Side-chain swaps in a nanobody against a Rhodobacterales thioesterase

The target was a thioesterase from Rhodobacterales: MNDIYLSPEMEIKPDWIDLNGHLNMAYYGVLFDTGVDEACKLVGLGWDYTSGGTHTTYSAEFRIRYVRELHLGDRVRASFRLLDVGPKAYHFCQELIHTDGWVAATGEGISLHIDRSGPRVAPYPTEIKARLDERLRADSAHPVPDWVGTPMRIRK

The starting nanobody was: QVQLVESGGGSVQPGESLRLSCQASGRIFGILYMAWYRQAPGKQRELVARISPVDSTDYGDSAWGRFTISRDNTRNTVYLQMTSLNVEDTAVYYCNGRLGSLAPIGSDNNYWGRGTQVTVSS

Computed backbone of the complex, before any changes:
């Protein structure tokens, strides 16, 4: 059974910090995005595929849950796991994990495979789809986090 | 919308160094993944080096150990320091910028400069 992917460490940079010393909410997106970029190398959807080719990926949906604030000098890793894979899209989730072991934020999203010539949503190449399917099988051996797929609501 | 302008190319002898610069226009430089690619005549364009918004770097096989990519977000500039140049490094060098994998549908997420020529010959 393979472990859930973890990115290399990422350090919170000074220009991302507001005057209160907290990571600005927008830069959580940078951390999650970097995590997706690193993980996508494993399945052939990384930079080499999207920068020079006729196809790319776009986000259809991404949800962030802010759990605990981050400060200047904090270091995190982004986990990445597939939840489902279709012919043209995948569903995934992430955690931003502080080096002390706690979760700073969670992410959940839908990625689309795009033919730039349309632009239009298009099937994955056979090799990439096979790698996605293999990764999905490995990730599916782990319990799905309880926050995945939960509708937004306030507690009453 | 991002425009990328390379500079610093030229002719040098084997063993010498060059530093390439790429100036980006626009407000989103700090969130771009920046890269240098090169293309020699008759060859496919290849990655030389890339740097993420979090300063994580990767190098192509031909550049490893000899080239260093860096970025300065205050000047909207990415650099490629090239050392120990040899004739096989002769190519047009292209600056590339892109948004990451979470870019929303409809984004213009891939920007290319016009290139700068590097020629290494004795």
């Amino acid at each position: 059974m393979n472990d859930i992917y973890l990115s290399p460490e990422m350090e919170i940079k000074p220009d991302w910090i507001d005057l209160n010393g907290h990571l600005n909410m927008a830069y959580y997106g940078v951390l999650f995005d970097t995590g997706v970029d690193e993980a996508c190398k494993l399945v052939g959807l990384g930079w080499d595929y999207t920068s020079g080719g006729t196809h790319t990926t776009y986000s259809a949906e991404f949800r962030i849950r802010y759990v605990r604030e981050l400060h200047l000098g904090d270091r995190v890793r982004a986990s990445f796991r597939l939840l489902d894979v279709g012919p043209k899209a995948y569903h995934f989730c992430q955690e931003l994990i502080h080096t002390d072991g706690w979760v700073a934020a969670t992410g959940e999203g839908i990625s689309l495979h795009i033919d730039r010539s349309g632009p239009r949503v298009a099937p994955y190449p056979t090799e990439i789809k096979a790698r996605l399917d293999e990764r999905l099988r490995a990730d599916s051996a782990h319990p799905v986090p309880d926050w995945v797929g939960t509708p937004m609501r306030i507690r009453k | 919308q991002v425009q990328l302008v390379e500079s610093g190319g030229g002719s040098v002898q084997p063993g010498e160094s060059l530093r390439l610069s790429c100036q980006a226009s626009g407000r989103i430089f700090g969130i771009l993944y920046m890269a240098w690619y090169r293309q020699a005549p008759g060859k496919q364009r290849e990655l030389v080096a890339r740097i993420s918004p979090v300063d994580s770097t990767d190098y192509g096989d031909s550049a490893w150990g000899r080239f260093t990519i860096s970025r300065d977000n205050t000047r909207n500039t990415v650099y490629l320091q090239m050392t120990s140049l040899n004739v096989e490094d002769t190519a047009v060098y292209y600056c590339n910028g892109r948004l990451g994998s979470l870019a929303p549908i409809g984004s213009d997420n891939n920007y290319w400069g016009r290139g700068t020529q590097v020629t290494v010959s004795s």

All structures and binding changes were computed from modelled complexes, not measured.

The first variant, L102F+A103S+I105P, altered CDR3, where Leu102 lay against target Phe32, Asp33, Val36, Phe62 and Phe92, and Ala103 and Ile105 made backbone hydrogen bonds to target Ser59. Predicted binding was essentially unchanged, so the starting design remained the parent, the base for further swaps. Both bonds disappeared, but a new one from binder Ser101 to target Ser59 may have compensated.

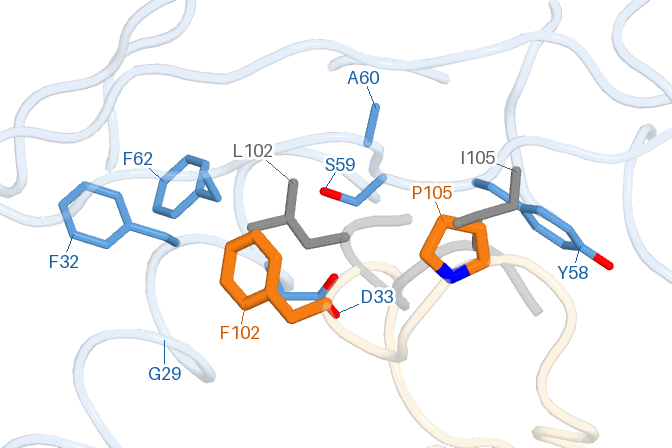
L102F and I105P beside target Phe32, Tyr58 and Phe62, with old side chains gray, new ones orange and target residues blue. Here and below, any dashes link polar atoms that lie close in one sampled model; some don't hold up in repeat predictions, and the text doesn't count them.

I105L+G106A changed two residues beside target Tyr58, which Ile105 rested on and Gly106 only grazed. The pair was predicted to weaken binding. Leu105 still reached the ring, but backbone bonds to target Tyr58 and Ser59 were lost, suggesting a poorer fit along that strand.

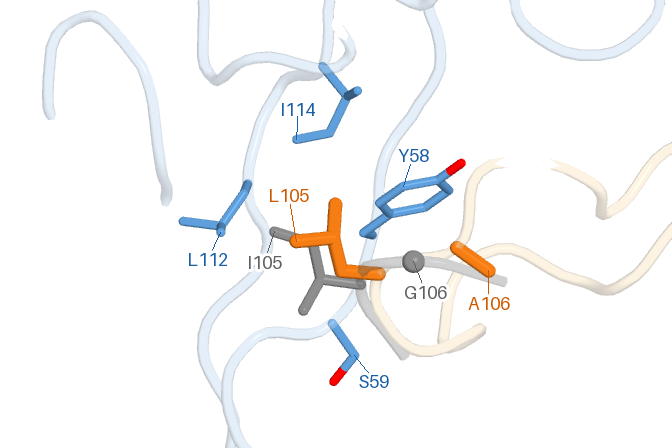
I105L and G106A near target Tyr58 and Ser59.

Y33V+S101A+L102A shortened Tyr33, which contacted target Thr34, Asp37 and Trp47, along with Ser101 and Leu102, whose backbones bonded to target Asp33. Predicted binding weakened sharply. Ala101 preserved the serine's contacts, but Val33 retained only target Trp47 and Ala102 lost the target's phenylalanine cluster, so reduced packing was a likely cause.

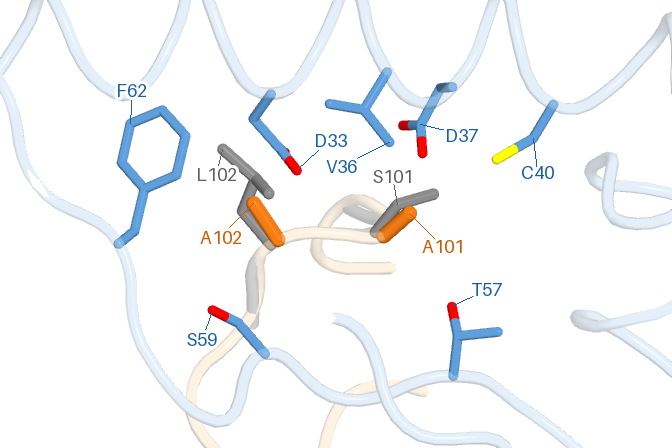
L102A and S101A near target Asp33, Val36 and Phe62.

L102M+I105D replaced the leucine in that cluster and the isoleucine on target Tyr58. The model predicted weaker binding. Met102 kept most of the leucine's contacts, whereas Asp105 found no stable partner, plausibly because a carboxylate suited the nonpolar surface poorly.

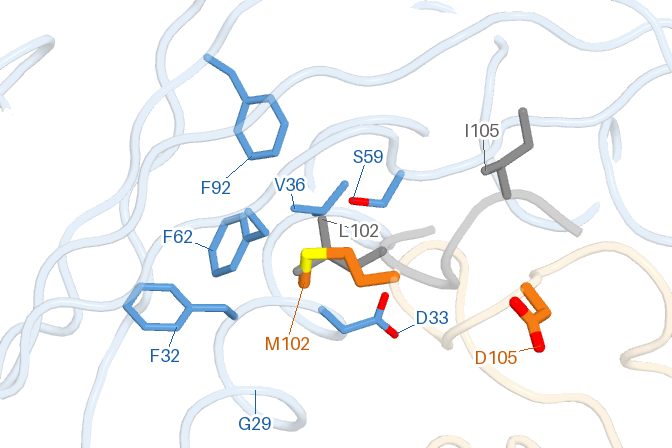
L102M and I105D with target Phe32, Ser59 and Phe62.

In I31E+Y33D+N96H, the swaps fell on Ile31, against target Val30, Tyr33, bonded to target Thr34, and Asn96, which skimmed target Trp47 and Ser51. Binding was predicted to stay about level. Glu31 held the Val30 contact, and binder Asp33 hydrogen-bonded to target Trp47. That bond and new ones from binder Ser101 may have offset placing an acid near target Asp37.

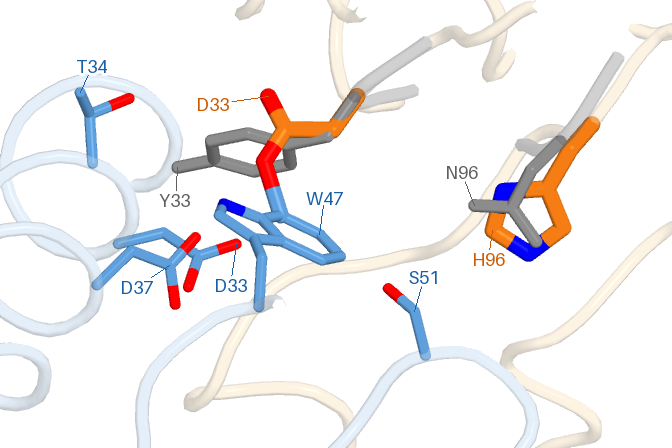
Y33D and N96H near target Asp37, Trp47 and Ser51.

Y33D+R50Y+S101Y exchanged Tyr33 and Arg50, both against target Trp47, and Ser101, against target Val36. It was predicted to weaken binding. Tyr101 reached the target backbone from Leu45 to Trp47, but binder positions 33 and 50 largely disengaged and binder Asp58 lost its salt bridge to target Lys41. These losses probably outweighed the gain.

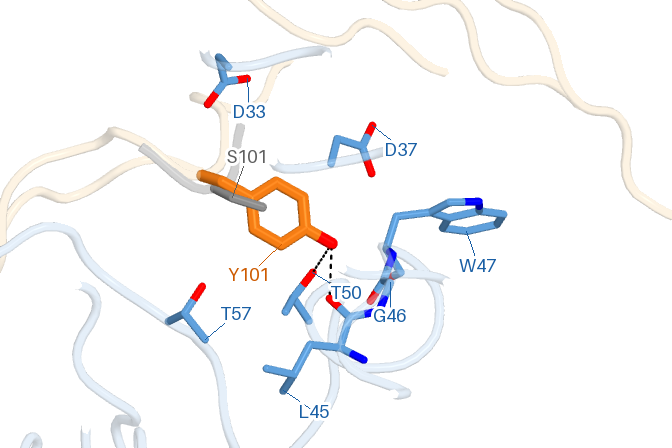
S101Y beside target Asp37, Leu45, Gly46 and Trp47.

Y33T+P104F removed the tyrosine ring from target Asp37 and Trp47 and replaced a proline that brushed target Tyr58 and Ser59. Much weaker binding was predicted. The nanobody could not be placed reliably, so no contacts could explain the result.

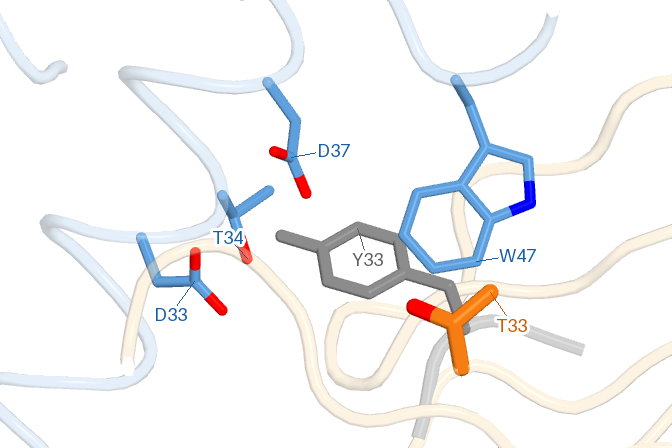
Y33T with target Thr34, Asp37 and Trp47.

R50Q+G100V+N109P altered Arg50 on target Trp47, Gly100 near target Asp33, and Asn109, bonded to target Thr56 and Arg116. This too was predicted to weaken binding greatly. The binding geometry was uncertain, leaving strain in CDR3 from losing glycine and adding proline as only a conjecture.

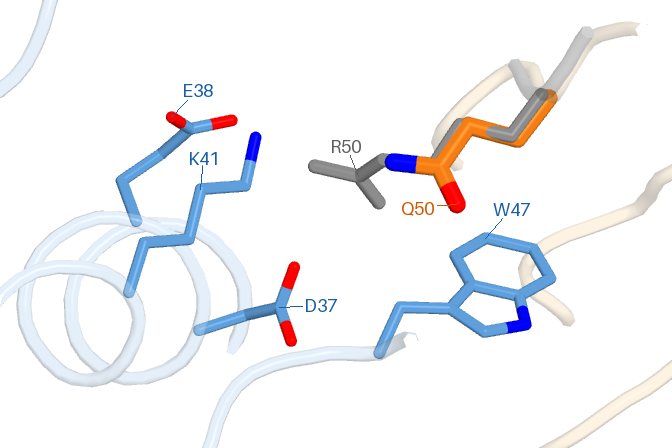
R50Q with target Asp37, Lys41 and Trp47.

S101R+I105W enlarged the serine beside target Val36 and the isoleucine on target Tyr58. The variant was predicted to strengthen binding and became the parent. Arg101 formed a salt bridge with target Asp37 and a hydrogen bond to the backbone of target Leu45. Trp105 kept the Ser59 bond while covering target Tyr58, Leu112 and Val121. Charge pairing and broader nonpolar burial may both have contributed.

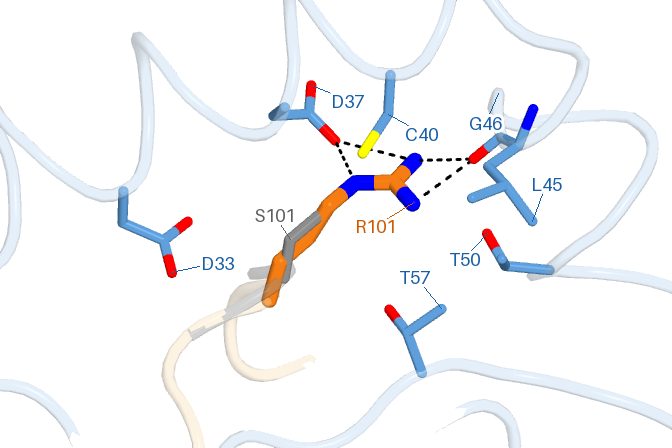
S101R beside target Asp37, Cys40 and Leu45.

R101F+L102A+G106E replaced the arginine paired with target Asp37, the leucine on target Phe32 and Phe62, and the glycine near target Tyr58. Predicted binding weakened. Phe101 moved onto target Phe62 and Ala102 onto target Tyr58, a rearrangement that apparently did not repay the lost salt bridge and leucine packing.

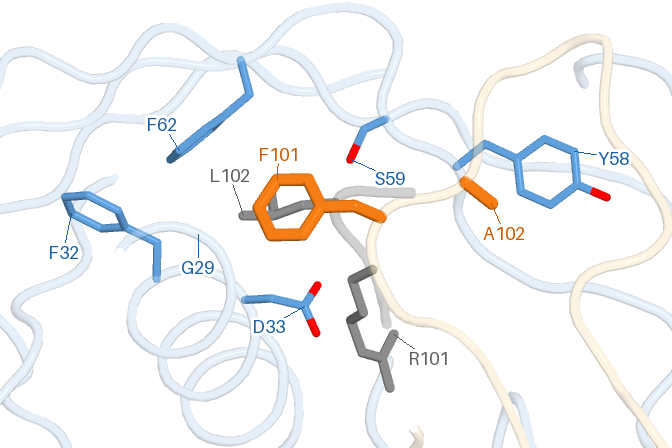
R101F and L102A near target Tyr58 and Phe62, with the old binder overlaid on the new pose.

D58Y+L102T changed the aspartate paired with target Lys41 and the same leucine. A large weakening of binding was predicted. Binder Tyr58 made no lasting contact, and Thr102 bonded to target Asp33 but left the phenylalanines. The new polar contact was probably a poor trade for the salt bridge and hydrophobic packing.

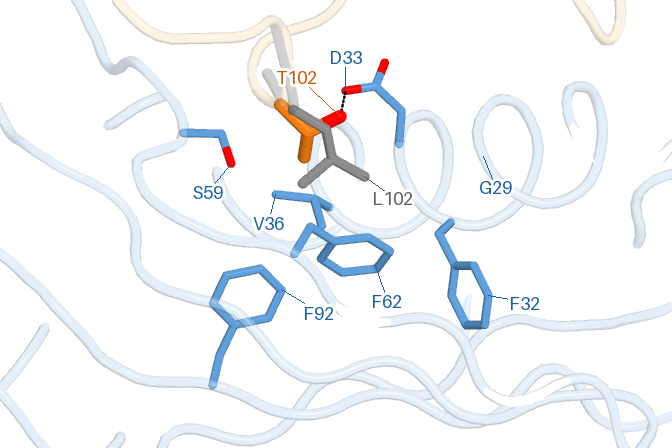
L102T among target Phe32, Asp33 and Phe62.

D55S+R98Y+L102E affected Asp55, salt-bridged to target Lys13, Arg98, touching target Trp47 and Thr50, and again Leu102. Binding was predicted to weaken severely. Ser55 kept only a hydrogen bond to the lysine, and Tyr98 made marginal contact. Glu102 lost the aromatic cluster, where a charge next to target Asp33 was presumably unwelcome.

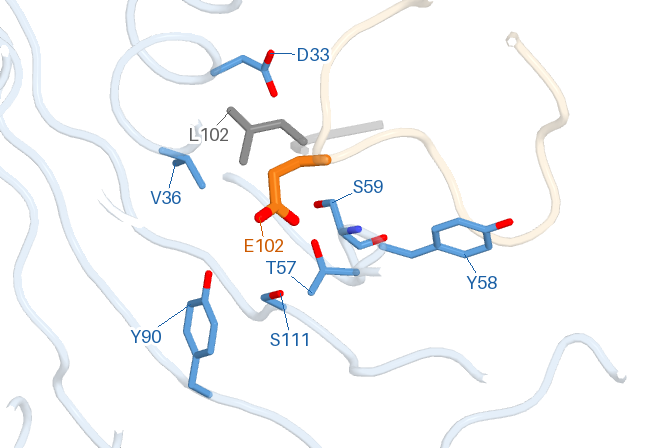
L102E near target Asp33 and Val36.

G30S+I31L+P104V varied Gly30, just reaching target Tyr27, Ile31, on target Tyr27 and Val30, and Pro104, near target Ser59. The combination was predicted to weaken binding. Ser30 gained a hydrogen bond to Tyr27, but Leu31 left Val30 and binder Tyr33 left target Trp47, which may have cost more.

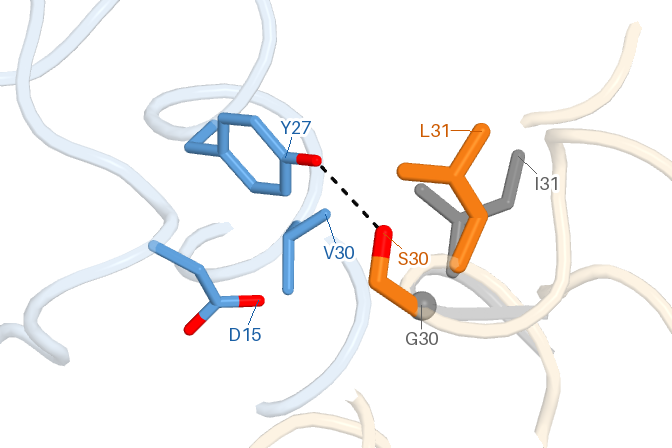
I31L and G30S beside target Tyr27 and Val30.

G30L+I31F revisited the CDR1 glycine and isoleucine facing target Tyr27 and Val30. Predicted binding strengthened, and this variant became the parent. Leu30 lay against target Asp15 and Tyr27, while Phe31 spanned target Ala26, Tyr27 and Val30. The larger nonpolar pair probably covered this helical surface more fully.

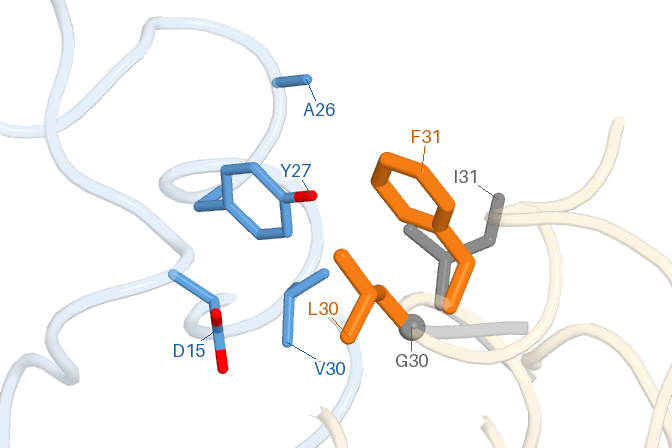
I31F and G30L beside target Asp15, Ala26, Tyr27 and Val30.

L30G+R101Y+G106D replaced that new leucine, the arginine on target Asp37 and the glycine near target Tyr58. The swaps were predicted to weaken binding. Gly30 gave up most of its packing, Tyr101 bonded to the target backbone without a salt bridge, and Asp106 added little. Either loss could have been responsible.

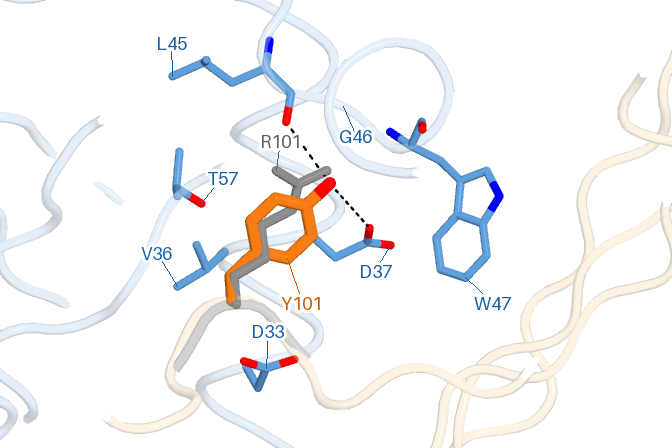
R101Y near target Asp37, Leu45 and Trp47.

Y33K+L102F exchanged the tyrosine contacting target Asp33, Thr34, Asp37 and Trp47 and the leucine on target Phe32 and Phe62. Predicted binding hardly moved, and the parent was retained. Lys33 paired with both aspartates, and Phe102 kept target Phe62. Binder Arg50 and Arg98 lost their bridges to target Asp37, so charge pairing may mainly have been redistributed.

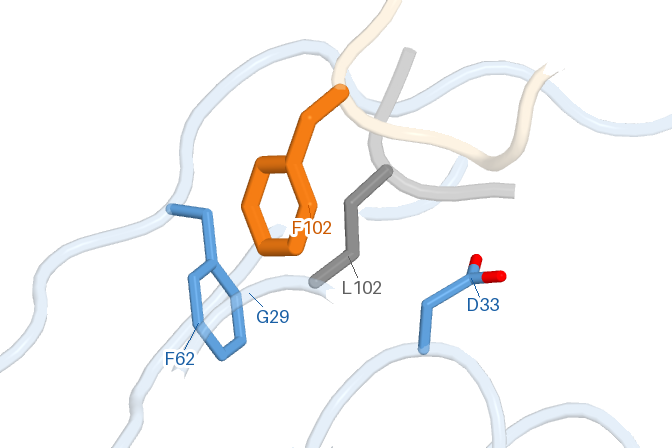
L102F near target Gly29, Asp33 and Phe62, with the old binder overlaid on the new pose.

F31I+R101S reverted the phenylalanine on target Ala26, Tyr27 and Val30 and the arginine on target Asp37. Weaker binding was predicted. Ile31 touched only Val30, and Ser101 lost target Asp37, Cys40 and Leu45, consistent with a joint benefit from the larger side chains.

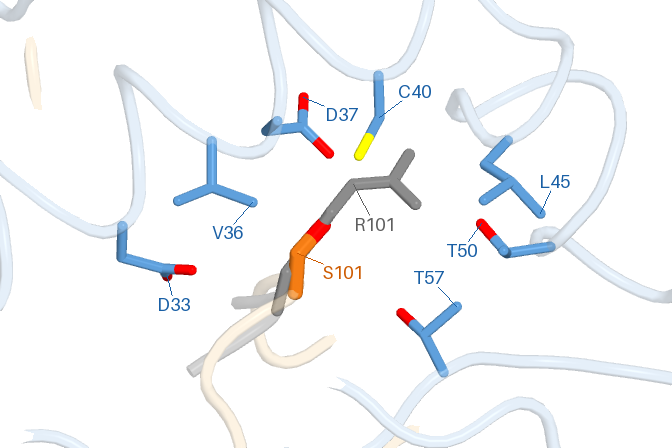
R101S beside target Asp37, Cys40 and Leu45.

S56R+R98W+N110D changed Ser56, which grazed target Glu38, Arg98, which contacted target Asp37 and Trp47, and Asn110, which had no stable partner. It was predicted to strengthen binding and was carried forward. Arg56 paired with target Glu38 despite nearby target Lys41, and Asp110 paired with target Arg116. Trp98 made little contact, so the new salt bridges were the likelier explanation, although no swap was tested alone.

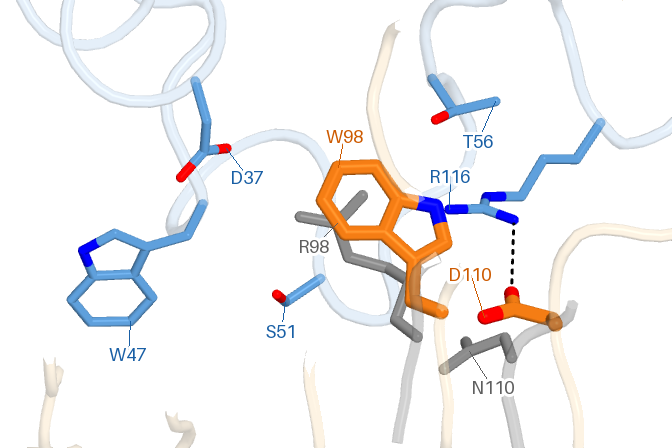
R98W and N110D with target Asp37, Thr56 and Arg116.

The best design thus carried G30L+I31F+S56R+R98W+S101R+I105W+N110D. It had a confidently modelled interface and was predicted to bind far more strongly than the start.

Its sequence was: QVQLVESGGGSVQPGESLRLSCQASGRIFLFLYMAWYRQAPGKQRELVARISPVDRTDYGDSAWGRFTISRDNTRNTVYLQMTSLNVEDTAVYYCNGWLGRLAPWGSDNDYWGRGTQVTVSS

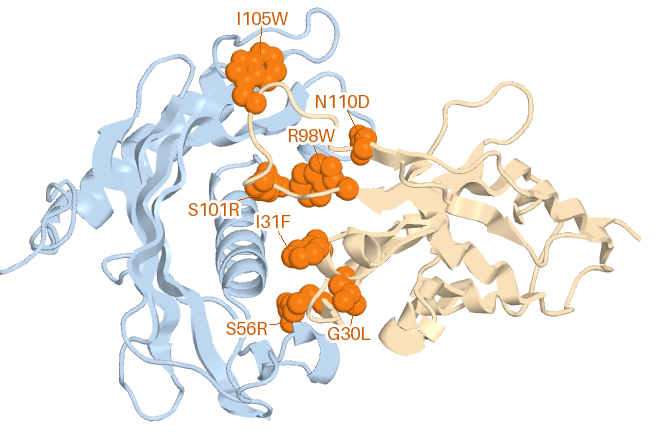
The final complex, with the target pale blue, the binder pale orange and side chains that differ from the start as orange spheres.

Overall, the predictions favored large nonpolar side chains at binder positions 30 and 31 over target Tyr27 and Val30, leucine at 102 against target Phe32 and Phe62, with phenylalanine tolerated, and tryptophan at 105 over target Tyr58 and Leu112. They also favored CDR3 backbone pairing with target Ser59 and complementary charges: binder Arg101, Arg56, Asp55, Asp58 and Asp110 opposite target Asp37, Glu38, Lys13, Lys41 and Arg116, respectively. Binder position 33 kept tyrosine but accepted lysine or aspartate in some combinations. The predictions disfavored variants with small or polar residues at 102, aspartate at 105, or replacements for Arg101, Pro104 or Gly106, although each preference was inferred from swaps made together.